The target is a type II toxin-antitoxin system RelE/ParE family toxin from Gammaproteobacteria.

Target sequence: MANYPLRFQSRAEKDLAGLPRKDQIHIIKGITALQNNLFGDIKKLKSTHPEYRLRVGDYRILFEIVDSIIIIHRVGHRREIYR

Starting nanobody, numbered sequentially along the chain: QVQLVESGGGLVQAGGSLRLSCAASGYTSDIILMGWFRQAPGKEREGVAAMFSIISLALYADSVKGRFTISRDKGKNTVYLQMDSLKPEDTATYYCAAERLSSGEDGYDQWGQGTQVTVSS

Predicted complex (target, then binder):
């Protein structure tokens, strides 16, 4: 059973800061849960970097795992995040 | 269980500063957001400032932006509210609050007992 440390890239912080408060809270709950043994709706994206995506409602969180650290790259609405 | 204890309230002249502290103790590992609410007599309780546990992202009410700053100690479950350029309309009881991941309800589910801030003109 693993607890993962977190790091946020500055772009992910900016992404979160631009969202409504309720969505920020919902997403942070999802990311906090991810730290507990990678709990959540996760998909590995083919041929992309970062290669993992966490789904929280209509939002997607793009992340990678390096040396057992979760590194959050992007946060965005499903319609906009893959541009 | 989580207990929240506020301190730092008091009487201050307009234009002055105060620093509030809120220490969380007990089972604090699932706190996701800590912050401050205030309530003046005859008014509804309103949010003032909050900070997330896992990211240095702060939320502020429009009425306090640029004057109040929320911060926290690393490795401790203590948040601070630095209140500068205080106005008489900031007079209120200030409550520390926390929202936990395990909460079955939206919003803050842990509350302190409050500390009084009085700003004289």
């Amino acid at each position: 059973m693993a607890n993962y440390p977190l790091r946020f890239q500055s772009r992910a912080e900016k992404d979160l800061a631009g969202l409504p408060r309720k969505d920020q809270i919902h997403i942070i709950k999802g990311i906090t849960a991810l730290q507990n043994n990678l709990f959540g709706d996760i998909k590995k994206l083919k041929s992309t970097h970062p290669e993992y995506r966490l789904r929280v409602g209509d939002y997607r969180i793009l992340f990678e795992i390096v040396d057992s650290i979760i590194i959050i790259h992007r946060v965005g609405h499903r319609r906009e995040i893959y541009r | 269980q989580v207990q929240l204890v506020e301190s730092g309230g008091g009487l201050v002249q307009a234009g002055g500063s105060l620093r509030l502290s809120c220490a969380a103790s007990g089972y604090t590992s699932d706190i996701i957001l800590m912050g401050w609410f205030r309530q003046a007599p005859g008014k509804e309780r309103e949010g003032v400032a909050a900070m997330f546990s896992i990211i240095s992202l702060a939320l502020y009410a429009d009425s306090v932006k640029g004057r109040f700053t929320i911060s926290r100690d690393k490795g401790k479950n203590t948040v601070y509210l630095q209140m500068d350029s205080l106005k008489p309309e900031d007079t209120a009881t200030y409550y520390c609050a926390a929202e936990r991941l395990s909460s079955g309800e939206d919003g803050y589910d842990q509350w302190g007992q409050g500390t009084q801030v009085t700003v004289s003109s």

All structures and binding effects here are computed, not measured in a laboratory.

## Three loops

What happens with phenylalanine in place of the nanobody's Leu33 (CDR1) and Leu101 (CDR3), and asparagine in place of Phe52 (CDR2)? The leucines touch the target's Ile25 and Lys29 respectively, while Phe52 covers its Gln24, Ile25 and Ile28.

Predicted binding is sharply reduced, and no reliable complex emerges. Losing the ring at 52 may matter, but the changes cannot be separated.

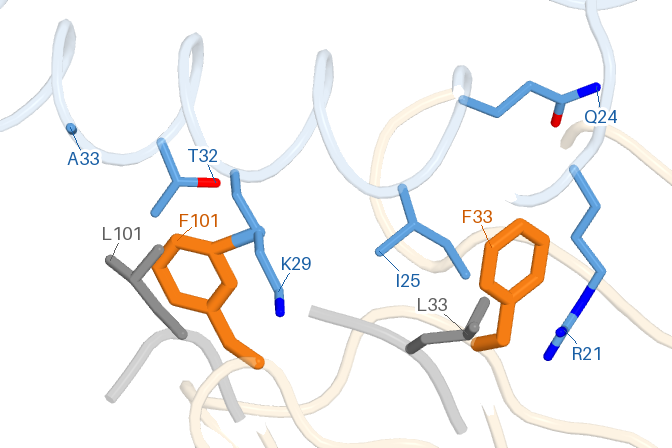
Phenylalanines at 33 and 101 near target Ile25 and Lys29, with old side chains gray, new ones orange and target residues blue. Only one of the repeated predictions is pictured each time, with dashes for its possible hydrogen bonds; some don't hold up in repeat predictions, and the text doesn't count them.

## Charge at 57

What about lysine in place of Leu57, which rests on the target's Leu16 and Ala17?

Computed binding drops steeply, leaving the docking uncertain. This nonpolar patch probably accommodates a charge poorly.

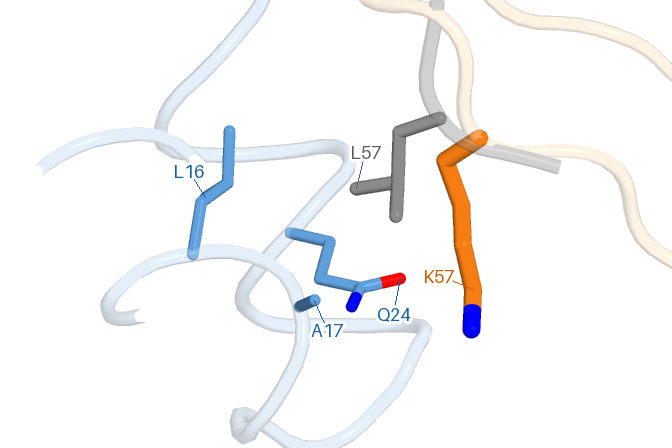
Lysine at 57 with target Leu16 and Ala17.

## A ring at 59

How does phenylalanine fare in place of Leu59, a CDR2 residue against the target's Arg21?

Predicted affinity rises, making this variant the current lead. The ring keeps target Arg21 and adds Gln24, plausibly because its flat face suits these long side chains. In CDR3, Leu101 gains target Thr32, and Asp106 forms a salt bridge with target Lys29.

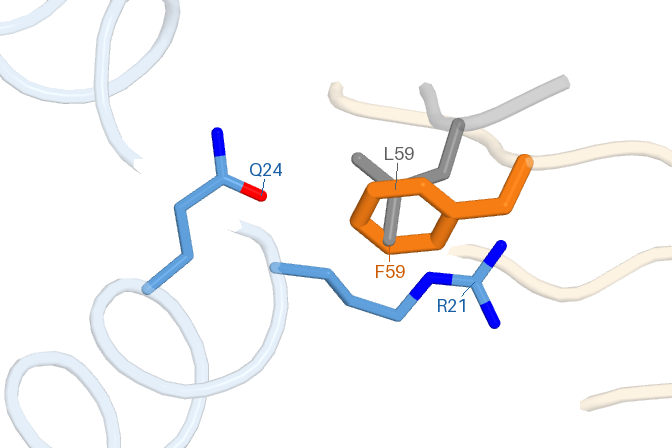
Phenylalanine at 59 with target Arg21 and Gln24.

## Several aromatics

What follows from phenylalanine in place of Ile32 and tyrosine in place of Phe52, Ile55 and Phe59? On the target, Ile32 touches Lys29 and Thr32; Ile55 meets Phe8, Glu13 and Leu16; and the two rings span Arg21, Gln24, Ile25 and Ile28.

The modelled interaction gets much weaker, with no dependable arrangement. The combined bulk may crowd the interface.

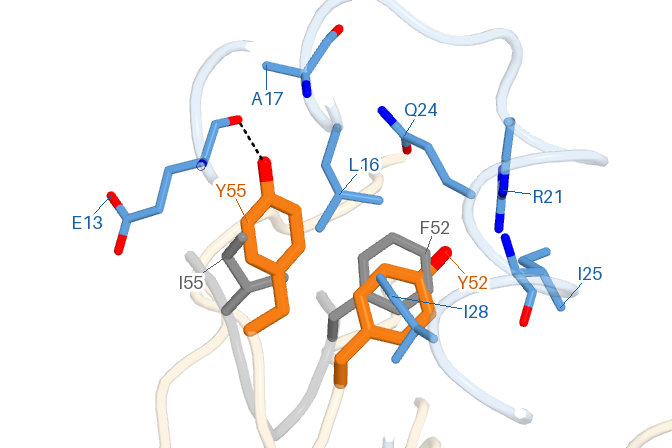
Tyrosines at 52 and 55 with target Glu13, Leu16, Gln24 and Ile28.

## A ring at 57

How does the target's Leu16 and Ala17 patch take to tyrosine in place of Leu57?

This variant is expected to be a weaker binder. Tyr57 keeps target Ala17 and hydrogen-bonds to Gln24, but leaves Leu16. Target Lys29 trades its salt bridge with binder Asp106 for hydrogen bonds to Ser103 and Gly104. The new bonds apparently do not repay what is lost.

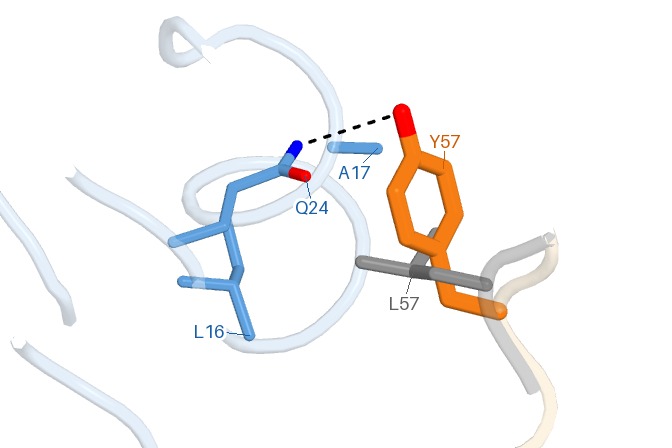
Tyrosine at 57 with target Leu16, Ala17 and Gln24.

## Reshaping side chains

What comes of valine in place of Ile54 and Glu105, methionine in place of Ile55, and isoleucine in place of Leu101? On the target, Ile54 nestles among Leu6, Phe8, Ile28 and Ile31, with Ile55 alongside at Phe8, Glu13 and Leu16. Leu101 meets target Lys29, Thr32 and Ala33, while Glu105 grazes Lys29.

Predicted affinity falls a long way. Val54 loses target Ile28 and Ile31, although Met55 reaches Ile28 and binder Ser56 hydrogen-bonds to target Glu13. Contacts at 101 and 105 hold. An underfilled pocket at 54 is a plausible cause.

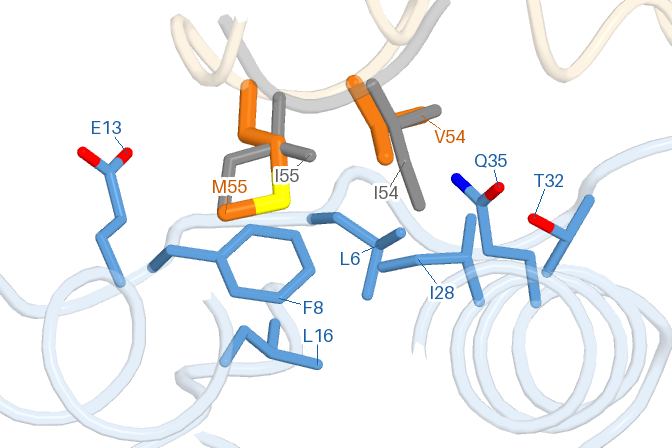
Valine at 54 and methionine at 55 with target Leu6, Phe8 and Ile28.

## Branched residues

What is the effect of valine in place of Ile55, isoleucine in place of Leu57, and threonine in place of Asp106? The old residues contact the target's Phe8, Glu13 and Leu16; its Leu16 and Ala17; and its Lys29, respectively.

Predicted binding is improved, and all three changes enter the current lead. Ile57 keeps both partners, but Val55 loses target Leu16, Thr106 gives up the salt bridge, and Leu33 eases off target Ile25. These contacts do not explain the gain.

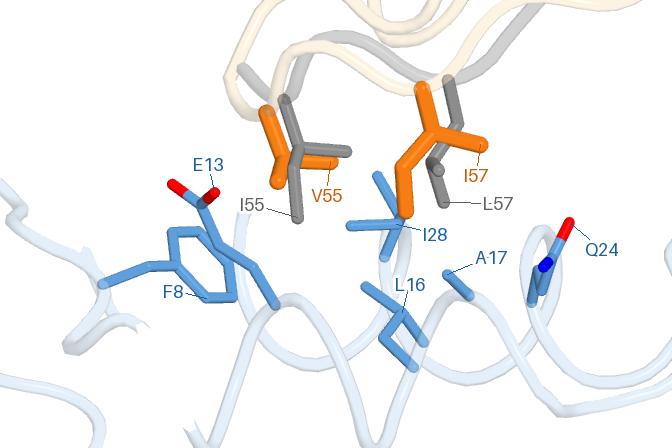
Valine at 55 and isoleucine at 57 with target Phe8, Glu13, Leu16 and Ala17.

## Redistributing bulk

What about alanine in place of Leu33, valine in place of Phe52, tryptophan in place of Ile54, and tyrosine in place of Val55? Leu33 only brushes the target's Ile25, while the others cover its hydrophobic surface around Phe8 and Ile28.

Computed binding goes far down, and the nanobody cannot be placed reliably. A gap at 52 beside crowding at 54 and 55 could be responsible.

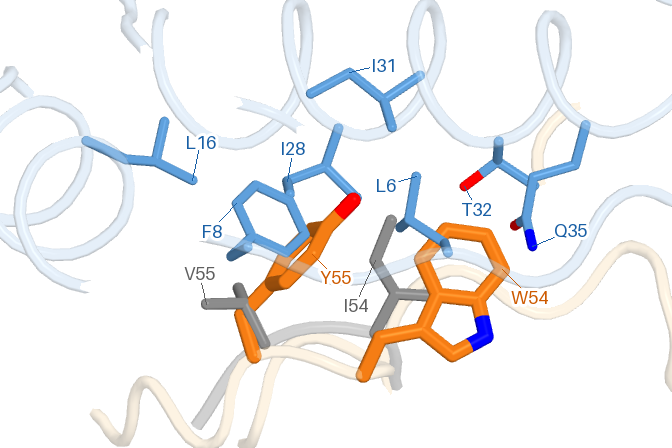
Tryptophan at 54 and tyrosine at 55, overlaid on the earlier design's pose, with target Leu6, Phe8 and Ile31.

## Moving a ring

How does a variant fare with phenylalanine in place of Ile32, leucine in place of Ile57 and Phe59, and serine in place of Gly104? The first three touch the target's Lys29 and Thr32, Leu16 and Ala17, and Arg21 and Gln24, respectively. Gly104's backbone hydrogen-bonds to target Lys29.

The modelled interaction gets weaker. Phe32 and Leu59 reach target Ile25, but Leu59 loses Gln24, Ser104 drops its bond, and Ile54 shifts from target Leu6 toward Thr32. The tight packing may be disturbed.

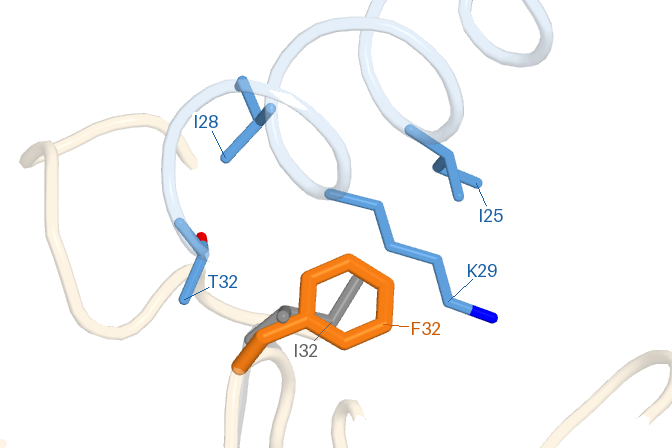
Phenylalanine at 32 with target Ile25, Lys29 and Thr32.

## Around target Lys29

What results from isoleucine in place of Val55, leucine in place of Glu99, lysine in place of Arg100, and asparagine in place of Leu101? Val55 touches the target's Phe8 and Glu13. Glu99 forms a salt bridge with target Lys29, Arg100 skims it, and Leu101 covers it along with Thr32 and Ala33.

Predicted binding is greatly reduced. Ile55 regains target Leu16, but the salt bridge disappears, Asn101 loses target Ala33, and Ile54 loses target Ile31. Poorer hydrophobic packing may contribute.

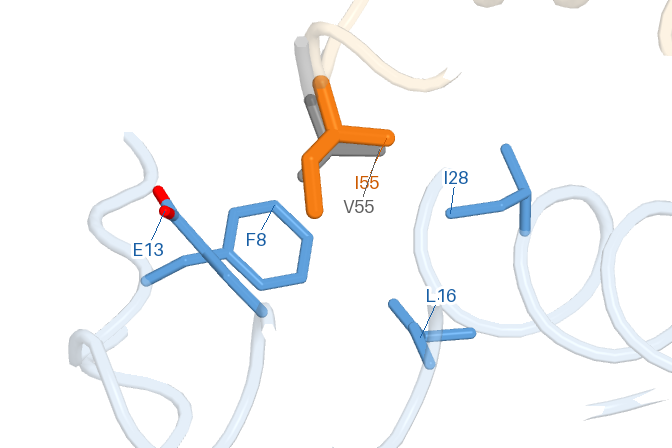
Isoleucine at 55 with target Phe8, Glu13 and Leu16.

## A hydroxyl at 52

What happens with tyrosine in place of Phe52 and leucine in place of Ile57 and Phe59? Both rings touch the target's Gln24, and Ile57 lies on its Leu16 and Ala17.

Predicted affinity falls. Tyr52 adds a hydrogen bond to target Gln24, and Tyr108 one to target Arg21. Leu57 keeps the same partners, while Leu59 retains only Arg21. Losing the ring at 59 may outweigh the new bonds.

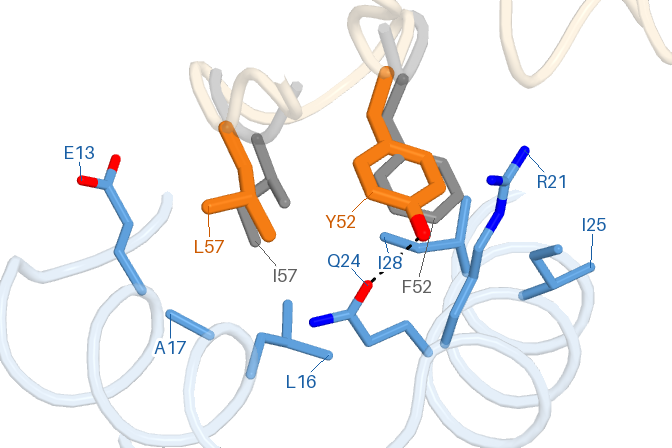
Tyrosine at 52 and leucine at 57 with target Leu16, Ala17 and Gln24.

## Pairing with CDR1

And with tyrosine in place of Phe52 and leucine in place of both Phe59 and Ile32, the last of which touches the target's Lys29 and Thr32?

This is expected to be a weaker binder. Tyr52 again bonds to target Gln24, but Leu32 trades target Thr32 for Ile28, Ile54 loses target Ile31, and Leu101 loses target Ala33. Packing along this helix seems to loosen.

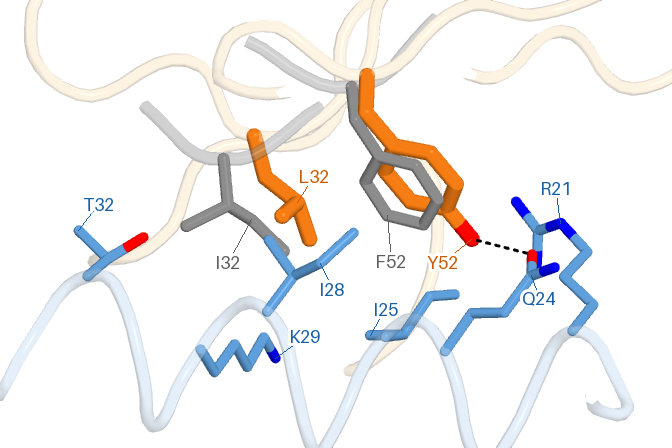
Tyrosine at 52 and leucine at 32 with target Gln24, Ile28 and Thr32.

## Pairing with CDR3

What if tyrosine in place of Phe52 and leucine in place of Phe59 come with isoleucine in place of Glu99 and glutamate in place of Gly107? Glu99 pairs with the target's Lys29, while Gly107 has no lasting contact.

Computed binding goes up, and this becomes the current lead. Ile99 and Leu33 settle on target Ile25, the backbones of Ser103 and Glu105 hydrogen-bond to target Lys29, and Glu107 stays clear. Since Tyr52 and Leu59 also appear in weaker variants, the CDR3 pair probably supplies the gain.

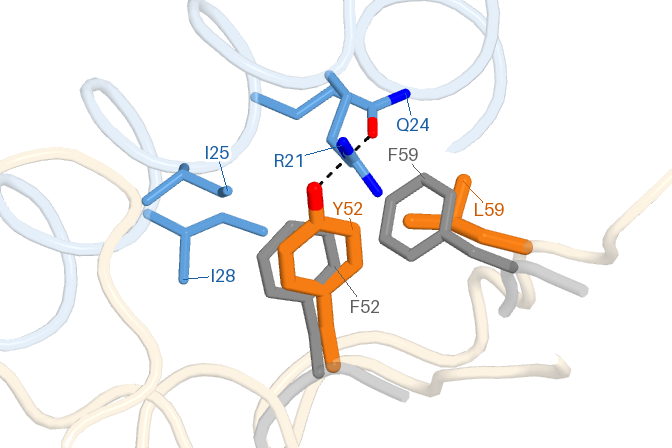
Tyrosine at 52 and leucine at 59 with target Arg21, Gln24 and Ile25.

## Around target Ile25

What about aspartate in place of Leu33, tryptophan in place of Tyr52, and serine in place of Thr106? All three old residues touch the target's Ile25, and Thr106 also meets its Lys22.

The modelled interaction gets weaker. Asp33 forms a salt bridge with target Arg21, which Trp52 also reaches, but Ser106 loses contact. Stripping nonpolar cover from Ile25 may be the cost.

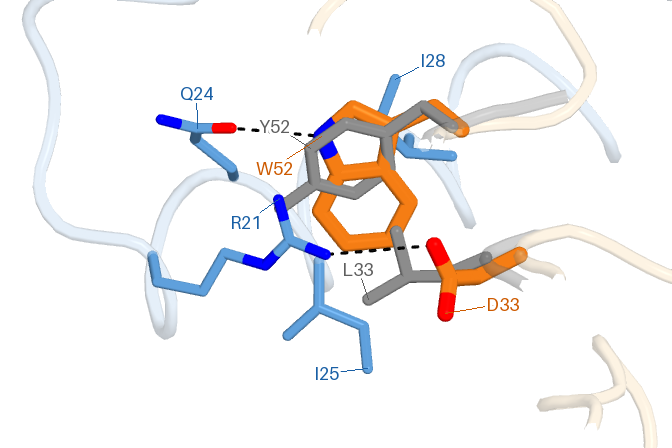
Aspartate at 33 and tryptophan at 52 with target Arg21, Gln24 and Ile25.

## Proline in CDR3

What does proline do in place of Glu105, whose side chain pairs with the target's Lys22 and whose backbone bonds to its Lys29?

Predicted affinity falls steeply, and no trustworthy complex forms. Proline removes the charge and restricts the backbone, probably upsetting this loop's fit.

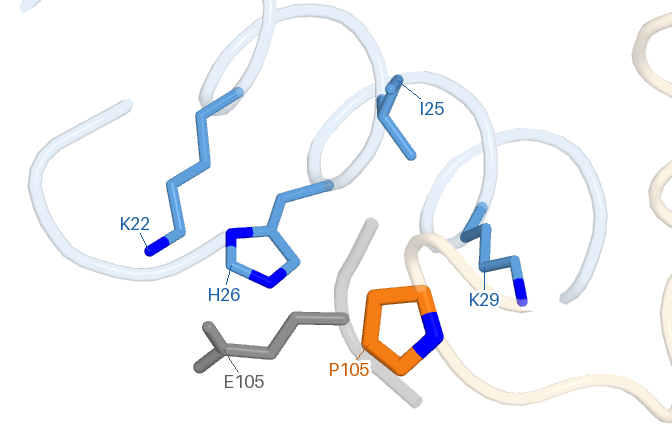
Proline at 105 with target Lys22 and Lys29.

## Larger CDR3 residues

What follows from phenylalanine in place of Ile99, histidine in place of Leu101, and aspartate in place of Gly104? These touch the target's Ile25, its Lys29 and Ala33, and its Lys29, respectively.

Predicted binding is strongly reduced. Phe99 adds target Lys29 and His101 bonds to that lysine's backbone, but loses Ala33. Binder residues 104 and 105 lose their hydrogen bonds, and Thr106 leaves target Ile25, suggesting a displaced loop.

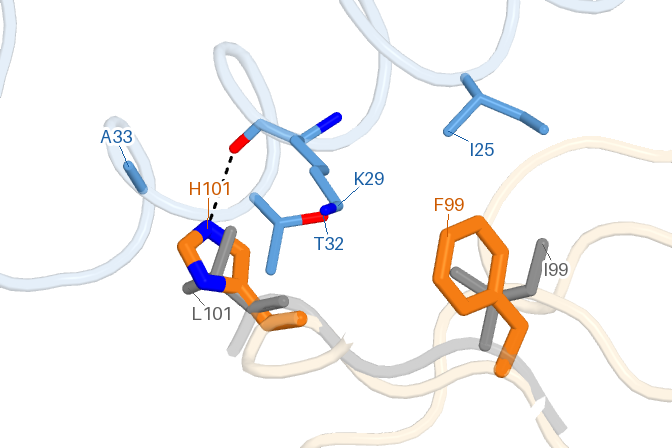
Phenylalanine at 99 and histidine at 101 with target Ile25, Lys29 and Ala33.

## What the predictions favor

The best design combines Tyr52, Val55, Ile57, Leu59, Ile99, Thr106 and Glu107, and is expected to bind far more strongly than the start.

Its sequence: QVQLVESGGGLVQAGGSLRLSCAASGYTSDIILMGWFRQAPGKEREGVAAMYSIVSIALYADSVKGRFTISRDKGKNTVYLQMDSLKPEDTATYYCAAIRLSSGETEYDQWGQGTQVTVSS

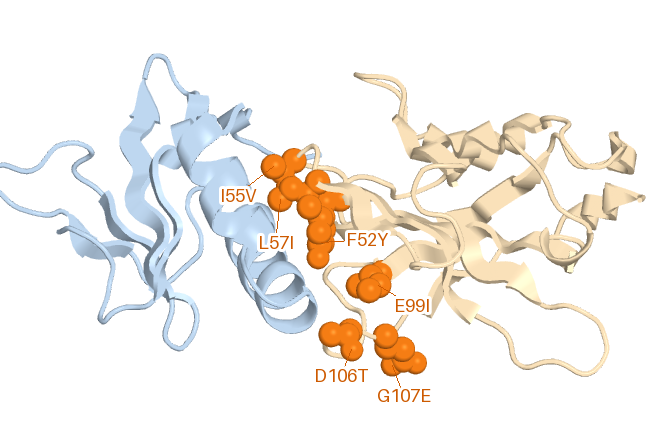
The final complex, with the target pale blue, the binder pale orange and changed side chains as orange spheres.

The predictions favor a largely hydrophobic CDR2: an aromatic at 52 over target Gln24, Ile25 and Ile28, isoleucine at 54 among target Leu6, Phe8, Ile28 and Ile31, and compact aliphatic residues at 55 and 57. Against target Arg21, position 59 takes leucine, though phenylalanine does better when compared alone.

Binder Leu33, Ile99 and Thr106 cover target Ile25, while Ile32 and Leu101 flank target Lys29. The CDR3 backbone at 103 to 105 hydrogen-bonds to that lysine, and Glu105 pairs with target Lys22.

The clearest things to avoid are lysine or tyrosine at 57 and proline at 105. Shrinking 52 or 54 and replacing Gly104 also look unfavorable, though these occur only alongside other changes. Extra polar bonds do not appear to compensate for lost packing.